Mutating a minibinder against adrenal ferredoxin

An exposed leucine, set among aspartates on a short helix, is the landmark of this site on adrenal ferredoxin, an iron–sulfur electron carrier. A three-helix minibinder of 79 residues covers it and the neighboring loops. The structures here are computed models, so every effect on binding is a prediction rather than a measurement.

Target sequence: MPTKQQEQDKTCSEDKVTVNFINRDGETLTTKGKVGDSLLDVVVENNLDIDGFGACEGTLACSTCHLIFEQHIYEKLEAITDEENDMLDLAYGLTDRSRLGCQICLTKAMDNMTVRVPDAVSDARESIDMGMNSSKIE

Starting binder: SARQRRLRKLIFKFLRIVIERYEFVMNHKVSKKKIKNLIWMARELKYRAENFLHSEKERKAILKLGDRYIKELKKKLAQ

The predicted pose of the binder on its target:
Amino acid sequence: MPTKQQEQDKTCSEDKVTVNFINRDGETLTTKGKVGDSLLDVVVENNLDIDGFGACEGTLACSTCHLIFEQHIYEKLEAITDEENDMLDLAYGLTDRSRLGCQICLTKAMDNMTVRVPDAVSDARESIDMGMNSSKIE
Amino acid sequence: SARQRRLRKLIFKFLRIVIERYEFVMNHKVSKKKIKNLIWMARELKYRAENFLHSEKERKAILKLGDRYIKELKKKLAQ
């Protein structure tokens, strides 16, 4: 079969992988991304409802694209740069499986992986001020 | 130390981005998503200043600015 058949198939699946994002509220947001896209690209292009994610738009100026990876995926990620490590050093909620999503590009090996969005320091502080006070009933 | 100076530079670069985006958001009609994003950036700015800036004067100024920005952005978000 010649390569013309790929045009007939609408080219819609050739380099797509599925990613599961566990949001801060526990909801899993499942979507597809193109191999080579960053995880920030995936969130933005699919309009995933993850509050504040990638607020600096991938400029490596913030840590709001911080994601926590499964161990077997984390072990295979490209080596962290000093610049990314500096940003993670400034991040709240750092774990031993943490990377910035704007720095991680999809590979086929990541198909069906799950990543978790960490709690933010502001949610924890505001939760103490608002959530605990709001739930002081009895 | 060289690390302290590097982190300070990163915090001030971030501060300039936050200020620039705040001025835009407050002077234009923007989506609620963009307002929420900026609230998150302001929170991160405060966290960085509180935990990594050594100058008390600079830390207090940034914390005050961040508090004001978050308050005004939440008001705009509620409209």
């Amino acid at each position: 079969m010649p390569t013309k058949q790929q045009e007939q198939d609408k080219t819609c699946s050739e380099d797509k992988v599925t990613v599961n994002f566990i949001n801060r509220d526990g909801e899993t947001l499942t979507t597809k991304g193109k191999v080579g896209d960053s995880l920030l690209d995936v969130v933005v292009e699919n309009n995933l409802d993850i509050d504040g994610f990638g607020a600096c738009e991938g400029t490596l100026a913030c840590s709001t694209c911080h994601l926590i990876f499964e161990q077997h995926i984390y072990e295979k990620l490209e080596a962290i740069t000093d610049e990314e490590n500096d940003m993670l050093d400034l991040a709240y909620g750092l774990t031993d499986r943490s990377r910035l999503g704007c720095q991680i590009c999809l590979t086929k090996a990541m198909d069906n992986m799950t990543v978790r969005v960490p709690d933010a320091v502001s949610d924890a502080r505001e939760s103490i001020d608002m959530g605990m006070n709001s739930s002081k009933i009895e | 130390s060289a690390r302290q100076r590097r982190l300070r530079k990163l915090i001030f670069k971030f501060l300039r981005i936050v200020i620039e985006r705040y001025e835009f958001v407050m002077n234009h009609k923007v989506s609620k998503k963009k307002i929420k994003n900026l609230i998150w950036m302001a929170r991160e700015l405060k966290y960085r200043a509180e935990n990594f800036l050594h100058s008390e004067k600079e830390r207090k100024a940034i914390l005050k600015l961040g508090d004001r920005y978050i308050k005004e952005l939440k008001k705009k978000l509620a409209q």

Binder helix 1 lies against the target's D86, D89 and L90, helix 2 crosses the target's loops, and helix 3 reaches target E126. Each round mutates the parent, meaning the best binder design so far.

Round 1. R43→K + R48→L changes two arginines on helix 2. R43 rests on target S122 and forms a salt bridge with E126, while R48 hydrogen-bonds to the backbone of target A61 and leans on L90. The variant is predicted to bind worse and is dropped. It cannot be placed reliably on the target, so lost polar contacts are only a plausible cause, and neither mutation can be singled out.

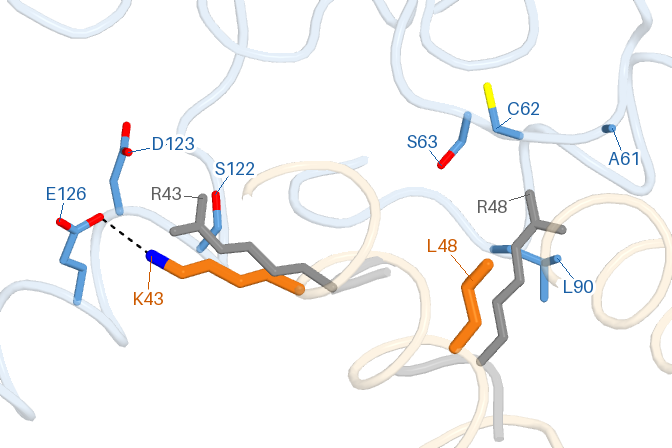
R43→K + R48→L near target A61, L90, S122 and E126, with old side chains gray, new ones orange and target residues blue. In every panel, a dashed line is a polar contact in that particular model; the text counts only contacts that most of the models share.

Round 2. I17→T + F52→I alters a helix 1 isoleucine that grazes target A61 and a helix 2 phenylalanine that lies against target L90. Computed binding goes down sharply, and the parent stays. The model offers no trustworthy arrangement of the complex. Losing the ring over L90 could be responsible, as could a polar threonine unsettling the helical bundle.

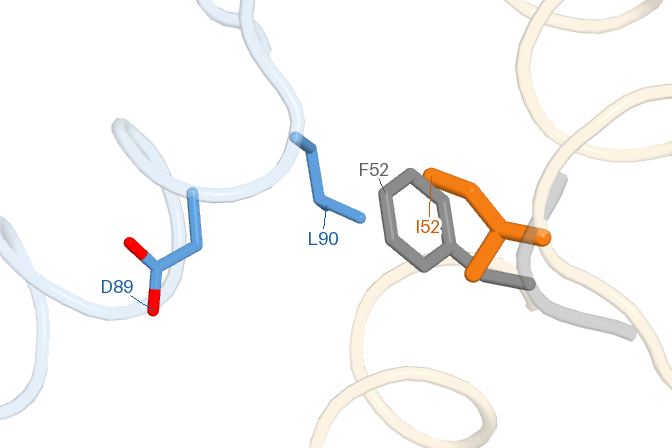
F52→I beside target D89 and L90.

Round 3. F14→L + R16→N falls on helix 1, where F14 presses against target A61 and C62, and R16 has no lasting target contact. This is a much better predicted binder and becomes the parent. L14 only brushes A61, while binder W40 gains a hydrogen bond to target D51. Less bulk at position 14 may let the binder settle against the loops, although a contribution from N16 cannot be excluded.

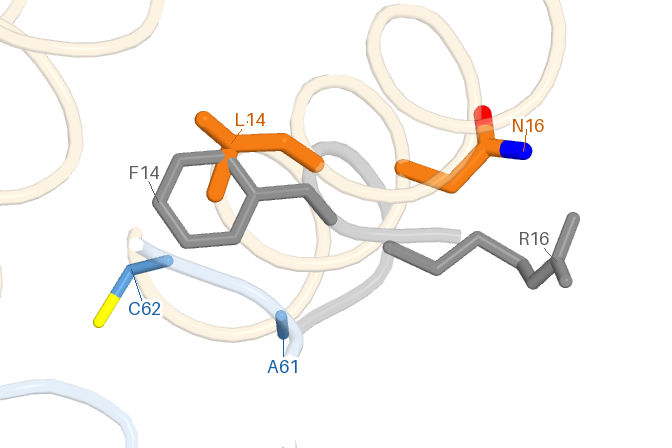
F14→L + R16→N, shown with target A61 and C62.

Round 4. K36→M + D67→N removes two charges. K36 on helix 2 just reaches target D51, and D67 on helix 3 has no regular partner on the target. Predicted affinity is essentially unchanged, so the parent is retained. M36 skims target G52, N67 remains unengaged, and binder W40 loses its hydrogen bond to D51, which suggests that this bond is worth little.

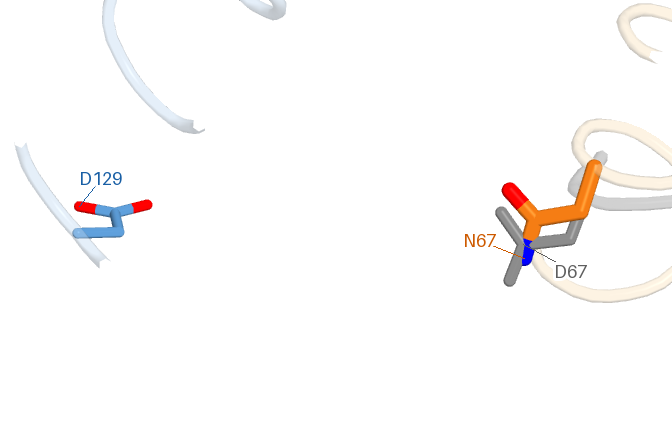
D67→N, shown with target D129.

Round 5. E44→Q neutralizes a helix 2 glutamate that sits against target C62 and S63, hydrogen-bonding to the serine's backbone and side chain. Predicted affinity decreases, and E44 stays. Q44 rests on target T64 without those bonds, and the salt bridge from binder K74 to target E126 disappears. Glutamine is nearly the same size, so the loop probably prefers a carboxylate, a strong acceptor for backbone NH and hydroxyl groups.

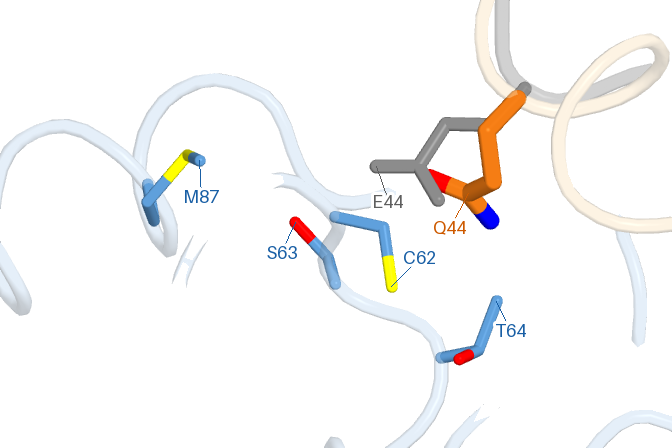
E44→Q among target C62, S63 and T64.

Round 6. E44→T + Y47→M replaces the same S63-bound glutamate along with a tyrosine, one turn further on, that nestles against target Y92 and V121. The result is a far poorer predicted binder and is set aside. No dependable model of its contacts emerges. Threonine is probably too short to stand in for glutamate, and methionine lacks a flat ring, but their effects cannot be separated.

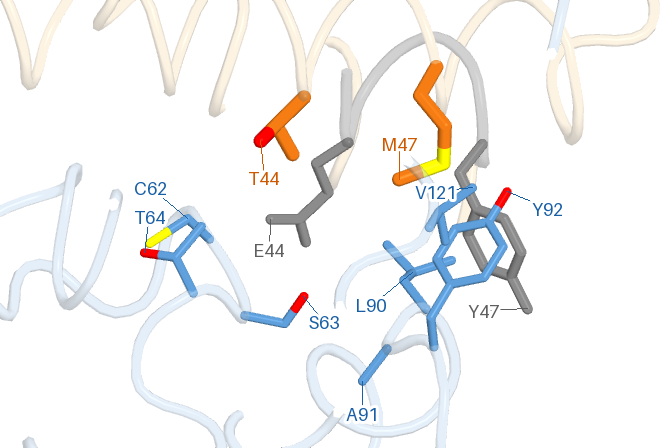
E44→T + Y47→M near target S63, Y92 and V121.

Round 7. L10→A + K46→R changes a helix 1 leucine that covers target D86, M87 and L90, and a helix 2 lysine in glancing contact with target R125. Computed binding goes down, so neither mutation is kept. A10 touches only M87, R46 lies near the like-charged R125, and binder K74 loses its bridge to target E126. Reduced hydrophobic burial and charge repulsion are both reasonable explanations.

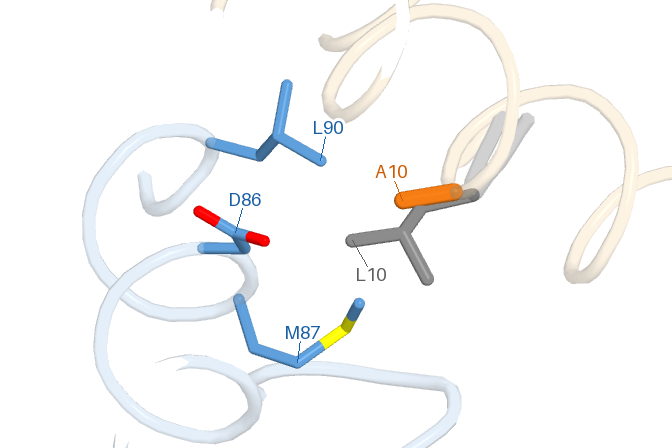
L10→A facing target D86, M87 and L90.

Round 8. R6→A trims a helix 1 arginine that is salt-bridged to target D86. The mutant is predicted to bind worse, leaving the parent in place. Alanine makes no sustained contact with the target. Since this is the only mutation, the likely cost is the missing charge pair on the target's acidic helix.

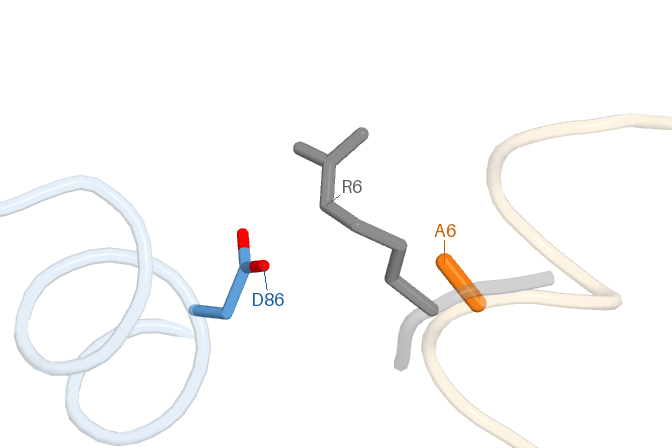
R6→A opposite target D86.

Round 9. N37→S + A49→V acts on helix 2, where N37 rests on target A55 and A49 makes no consistent target contact. Computed binding holds about level, and the parent carries on. S37 still meets A55, and V49 stays out of the interface. The contact at position 37 seems to be simple packing that either small polar residue can supply.

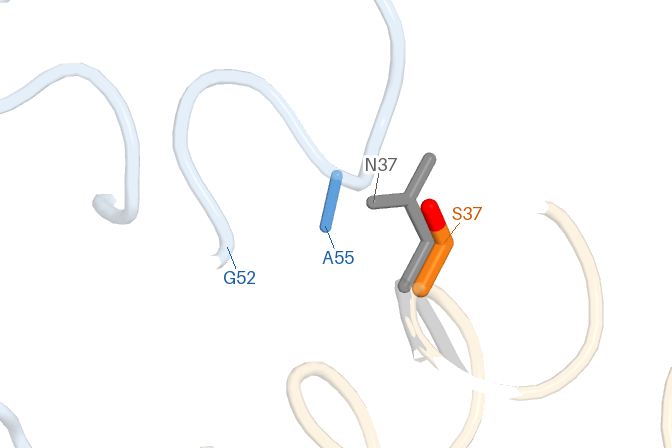
N37→S next to target G52 and A55.

Round 10. R3→V replaces the arginine near the start of helix 1 that pairs with target D89. Predicted affinity decreases steeply, and R3 is retained. Valine finds no stable partner, binder L10 loses target M87, and binder W40 loses target R24. Such distant changes suggest that the salt bridge helps orient the whole binder, though valine's low helix propensity may also matter.

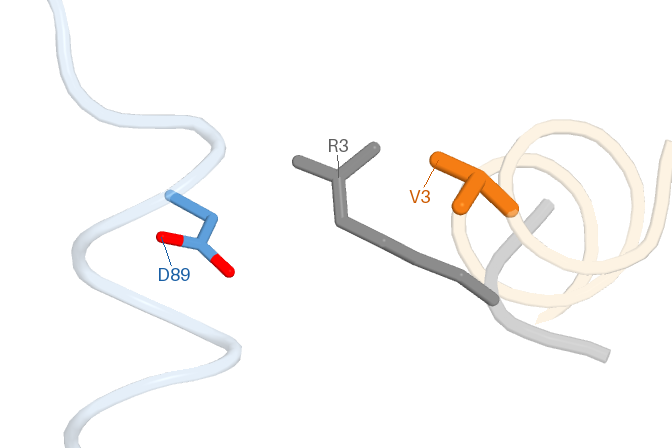
R3→V opposite target D89.

Round 11. E44→D + L65→I shortens the glutamate at target C62 and S63 and swaps a helix 3 leucine outside the interface. The pair gives a poorer predicted binder and is discarded. D44 keeps the bond to the S63 backbone but loses the side-chain bond and the packing, I65 remains unengaged, and binder K74 parts from target E126. Reach as well as charge appears to matter at position 44, although I65 could affect the fold.

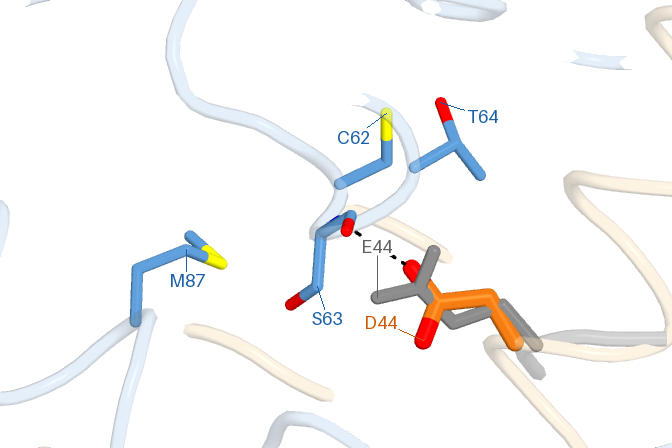
E44→D beside target C62, S63 and T64.

Round 12. Y47→I exchanges the helix 2 ring lying on target Y92 and V121 for a branched aliphatic side chain. Computed binding goes down a long way, and the tyrosine stays. I47 holds no steady contact with the target. Hydrophobicity alone seems insufficient here, probably because spanning these residues takes the length and broad face of a ring.

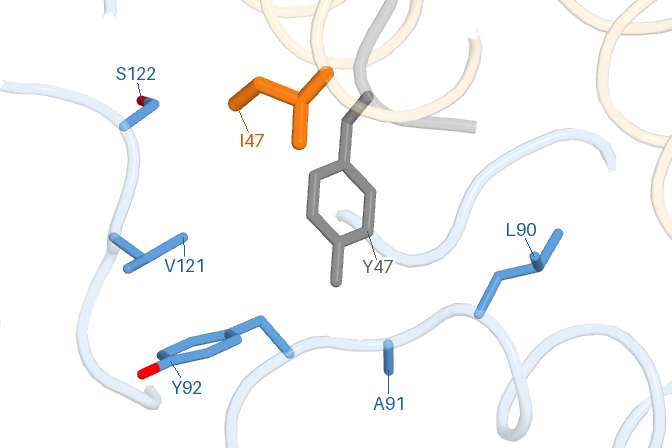
Y47→I near target Y92 and V121.

Round 13. W40→Y puts a smaller aromatic on helix 2, where tryptophan contacts target R24, D51, G52 and A120 and hydrogen-bonds to D51. Predicted affinity increases greatly, making this the new parent. Y40 keeps the packing on D51, G52 and A120 but gives up R24 and the hydrogen bond, while binder K36 gains a salt bridge to D51. The slimmer ring may fit more comfortably and free the aspartate to pair with the lysine.

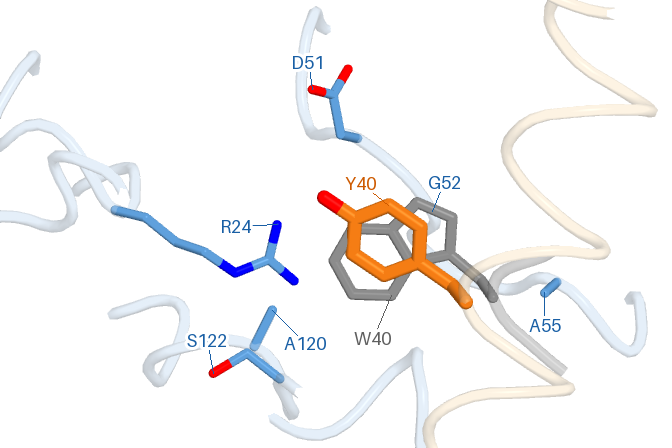
W40→Y among target R24, D51, G52 and A120.

Round 14. R21→Y + Y40→Q replaces a helix 1 arginine bonded to the backbone of target A55, together with the ring on target D51, G52 and A120. This design is predicted to bind much worse and is not adopted. Y21 loses steady contact, and Q40 touches G52 and bonds to the backbone of target V121. Binder K36 loses D51, while salt bridges form from binder K34 to target E57 and from binder R43 and K74 to target D123. These apparently cannot make up for the missing ring, the lost A55 bond, or both.

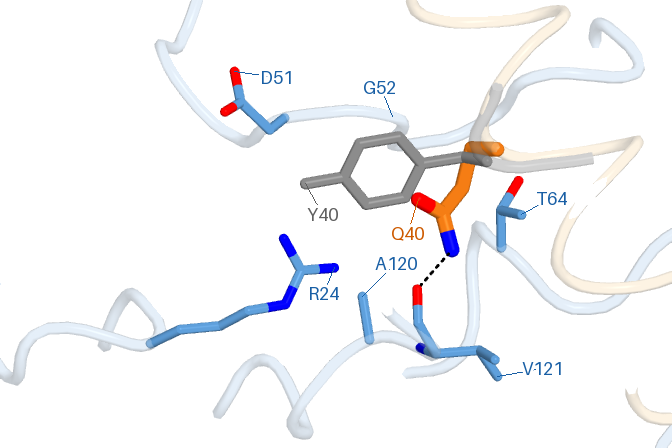
Y40→Q with target D51, G52, A120 and V121.

Round 15. R43→K, now alone, changes the helix 2 arginine that lies on target V121 and pairs with E126. Computed binding goes down, so R43 remains. K43 only grazes target V121 and D123 and forms no bridge to E126. With the charge conserved, arginine's longer reach and broad guanidinium group are the likely difference.

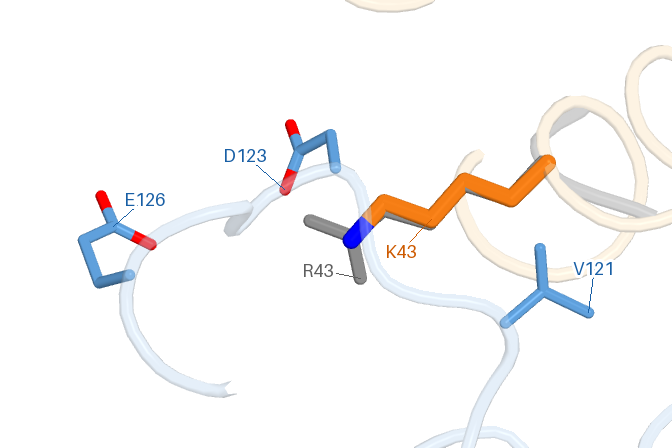
R43→K near target V121, D123 and E126.

Round 16. E44→Y puts a ring in place of the glutamate held against target C62 and S63. Predicted affinity decreases markedly, and the parent stands. Y44 contacts target S63, T64, A91 and V121 and bonds to the Y92 backbone, but the binder shifts. Its K36 loses target D51, while its K34 and R48 pick up target E57 and S63, respectively. The bulky ring probably forces a less favorable seating while also forfeiting the carboxylate's bonds.

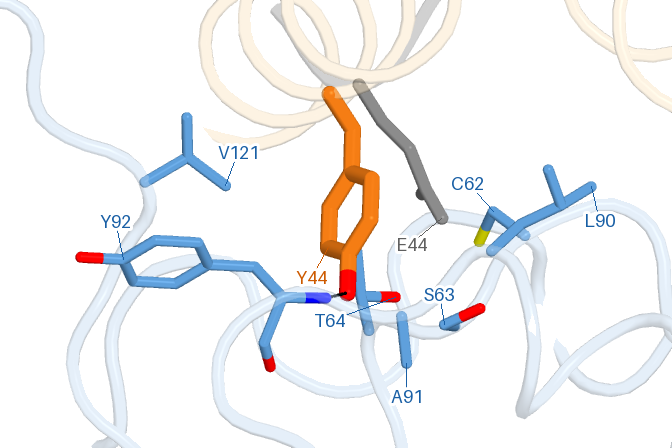
E44→Y among target S63, T64, A91, Y92 and V121.

Round 17. R48→K changes the helix 2 arginine that bonds to the backbone of target A61 and leans on L90. The variant is predicted to bind better and is carried forward. K48 still lies on L90 and now hydrogen-bonds to its backbone and to target S63, while binder E44 gives up its bond to the S63 side chain. Lysine's compact amino group may fit between these acceptors better than a guanidinium does.

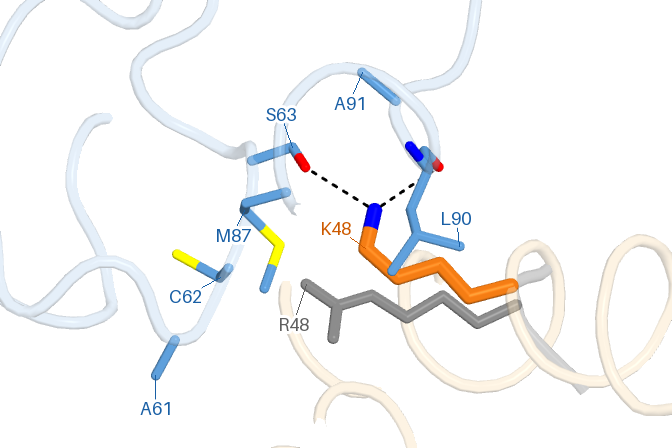
R48→K with target A61, S63 and L90.

The best design overall carries F14→L + R16→N + W40→Y + R48→K and is predicted to bind far better than the starting binder.

Final binder: SARQRRLRKLIFKLLNIVIERYEFVMNHKVSKKKIKNLIYMARELKYKAENFLHSEKERKAILKLGDRYIKELKKKLAQ

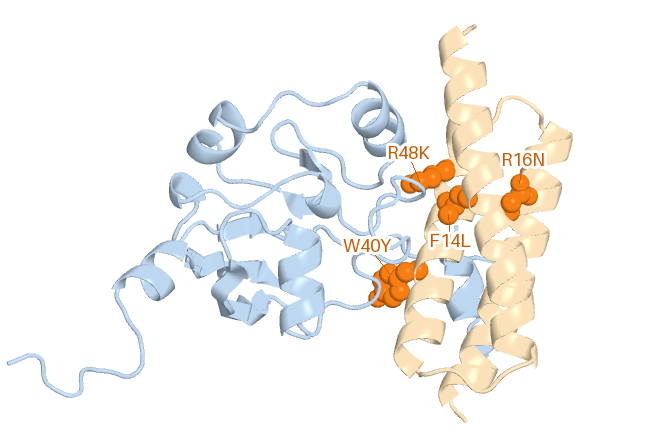
The final complex, with the target pale blue, the binder pale orange and side chains that differ from the start as orange spheres.

Against the target's acidic helix, the predictions favor positive charge flanking hydrophobic cover. Binder R3 and R6 pair with target D89 and D86, while binder L7, L10, I11 and F52 surround target L90. Keeping bulk at positions 10 and 52 looks prudent, though the evidence comes from paired mutations.

On binder helix 2, they favor tyrosine over tryptophan at 40, arginine at 43 to reach target E126, glutamate at 44 for the backbone of target S63 and T64, tyrosine at 47 against target Y92 and V121, and lysine at 48. On helix 1, L14 and N16 are favored as a pair, while binder positions 36, 37, 49 and 67 tolerate the mutations tried, although K36 gains its salt bridge only afterward. The changes to avoid, as modeled, are removing the arginines that pair with target acids, replacing interface rings with nonaromatic side chains, and altering the charge or length of binder E44.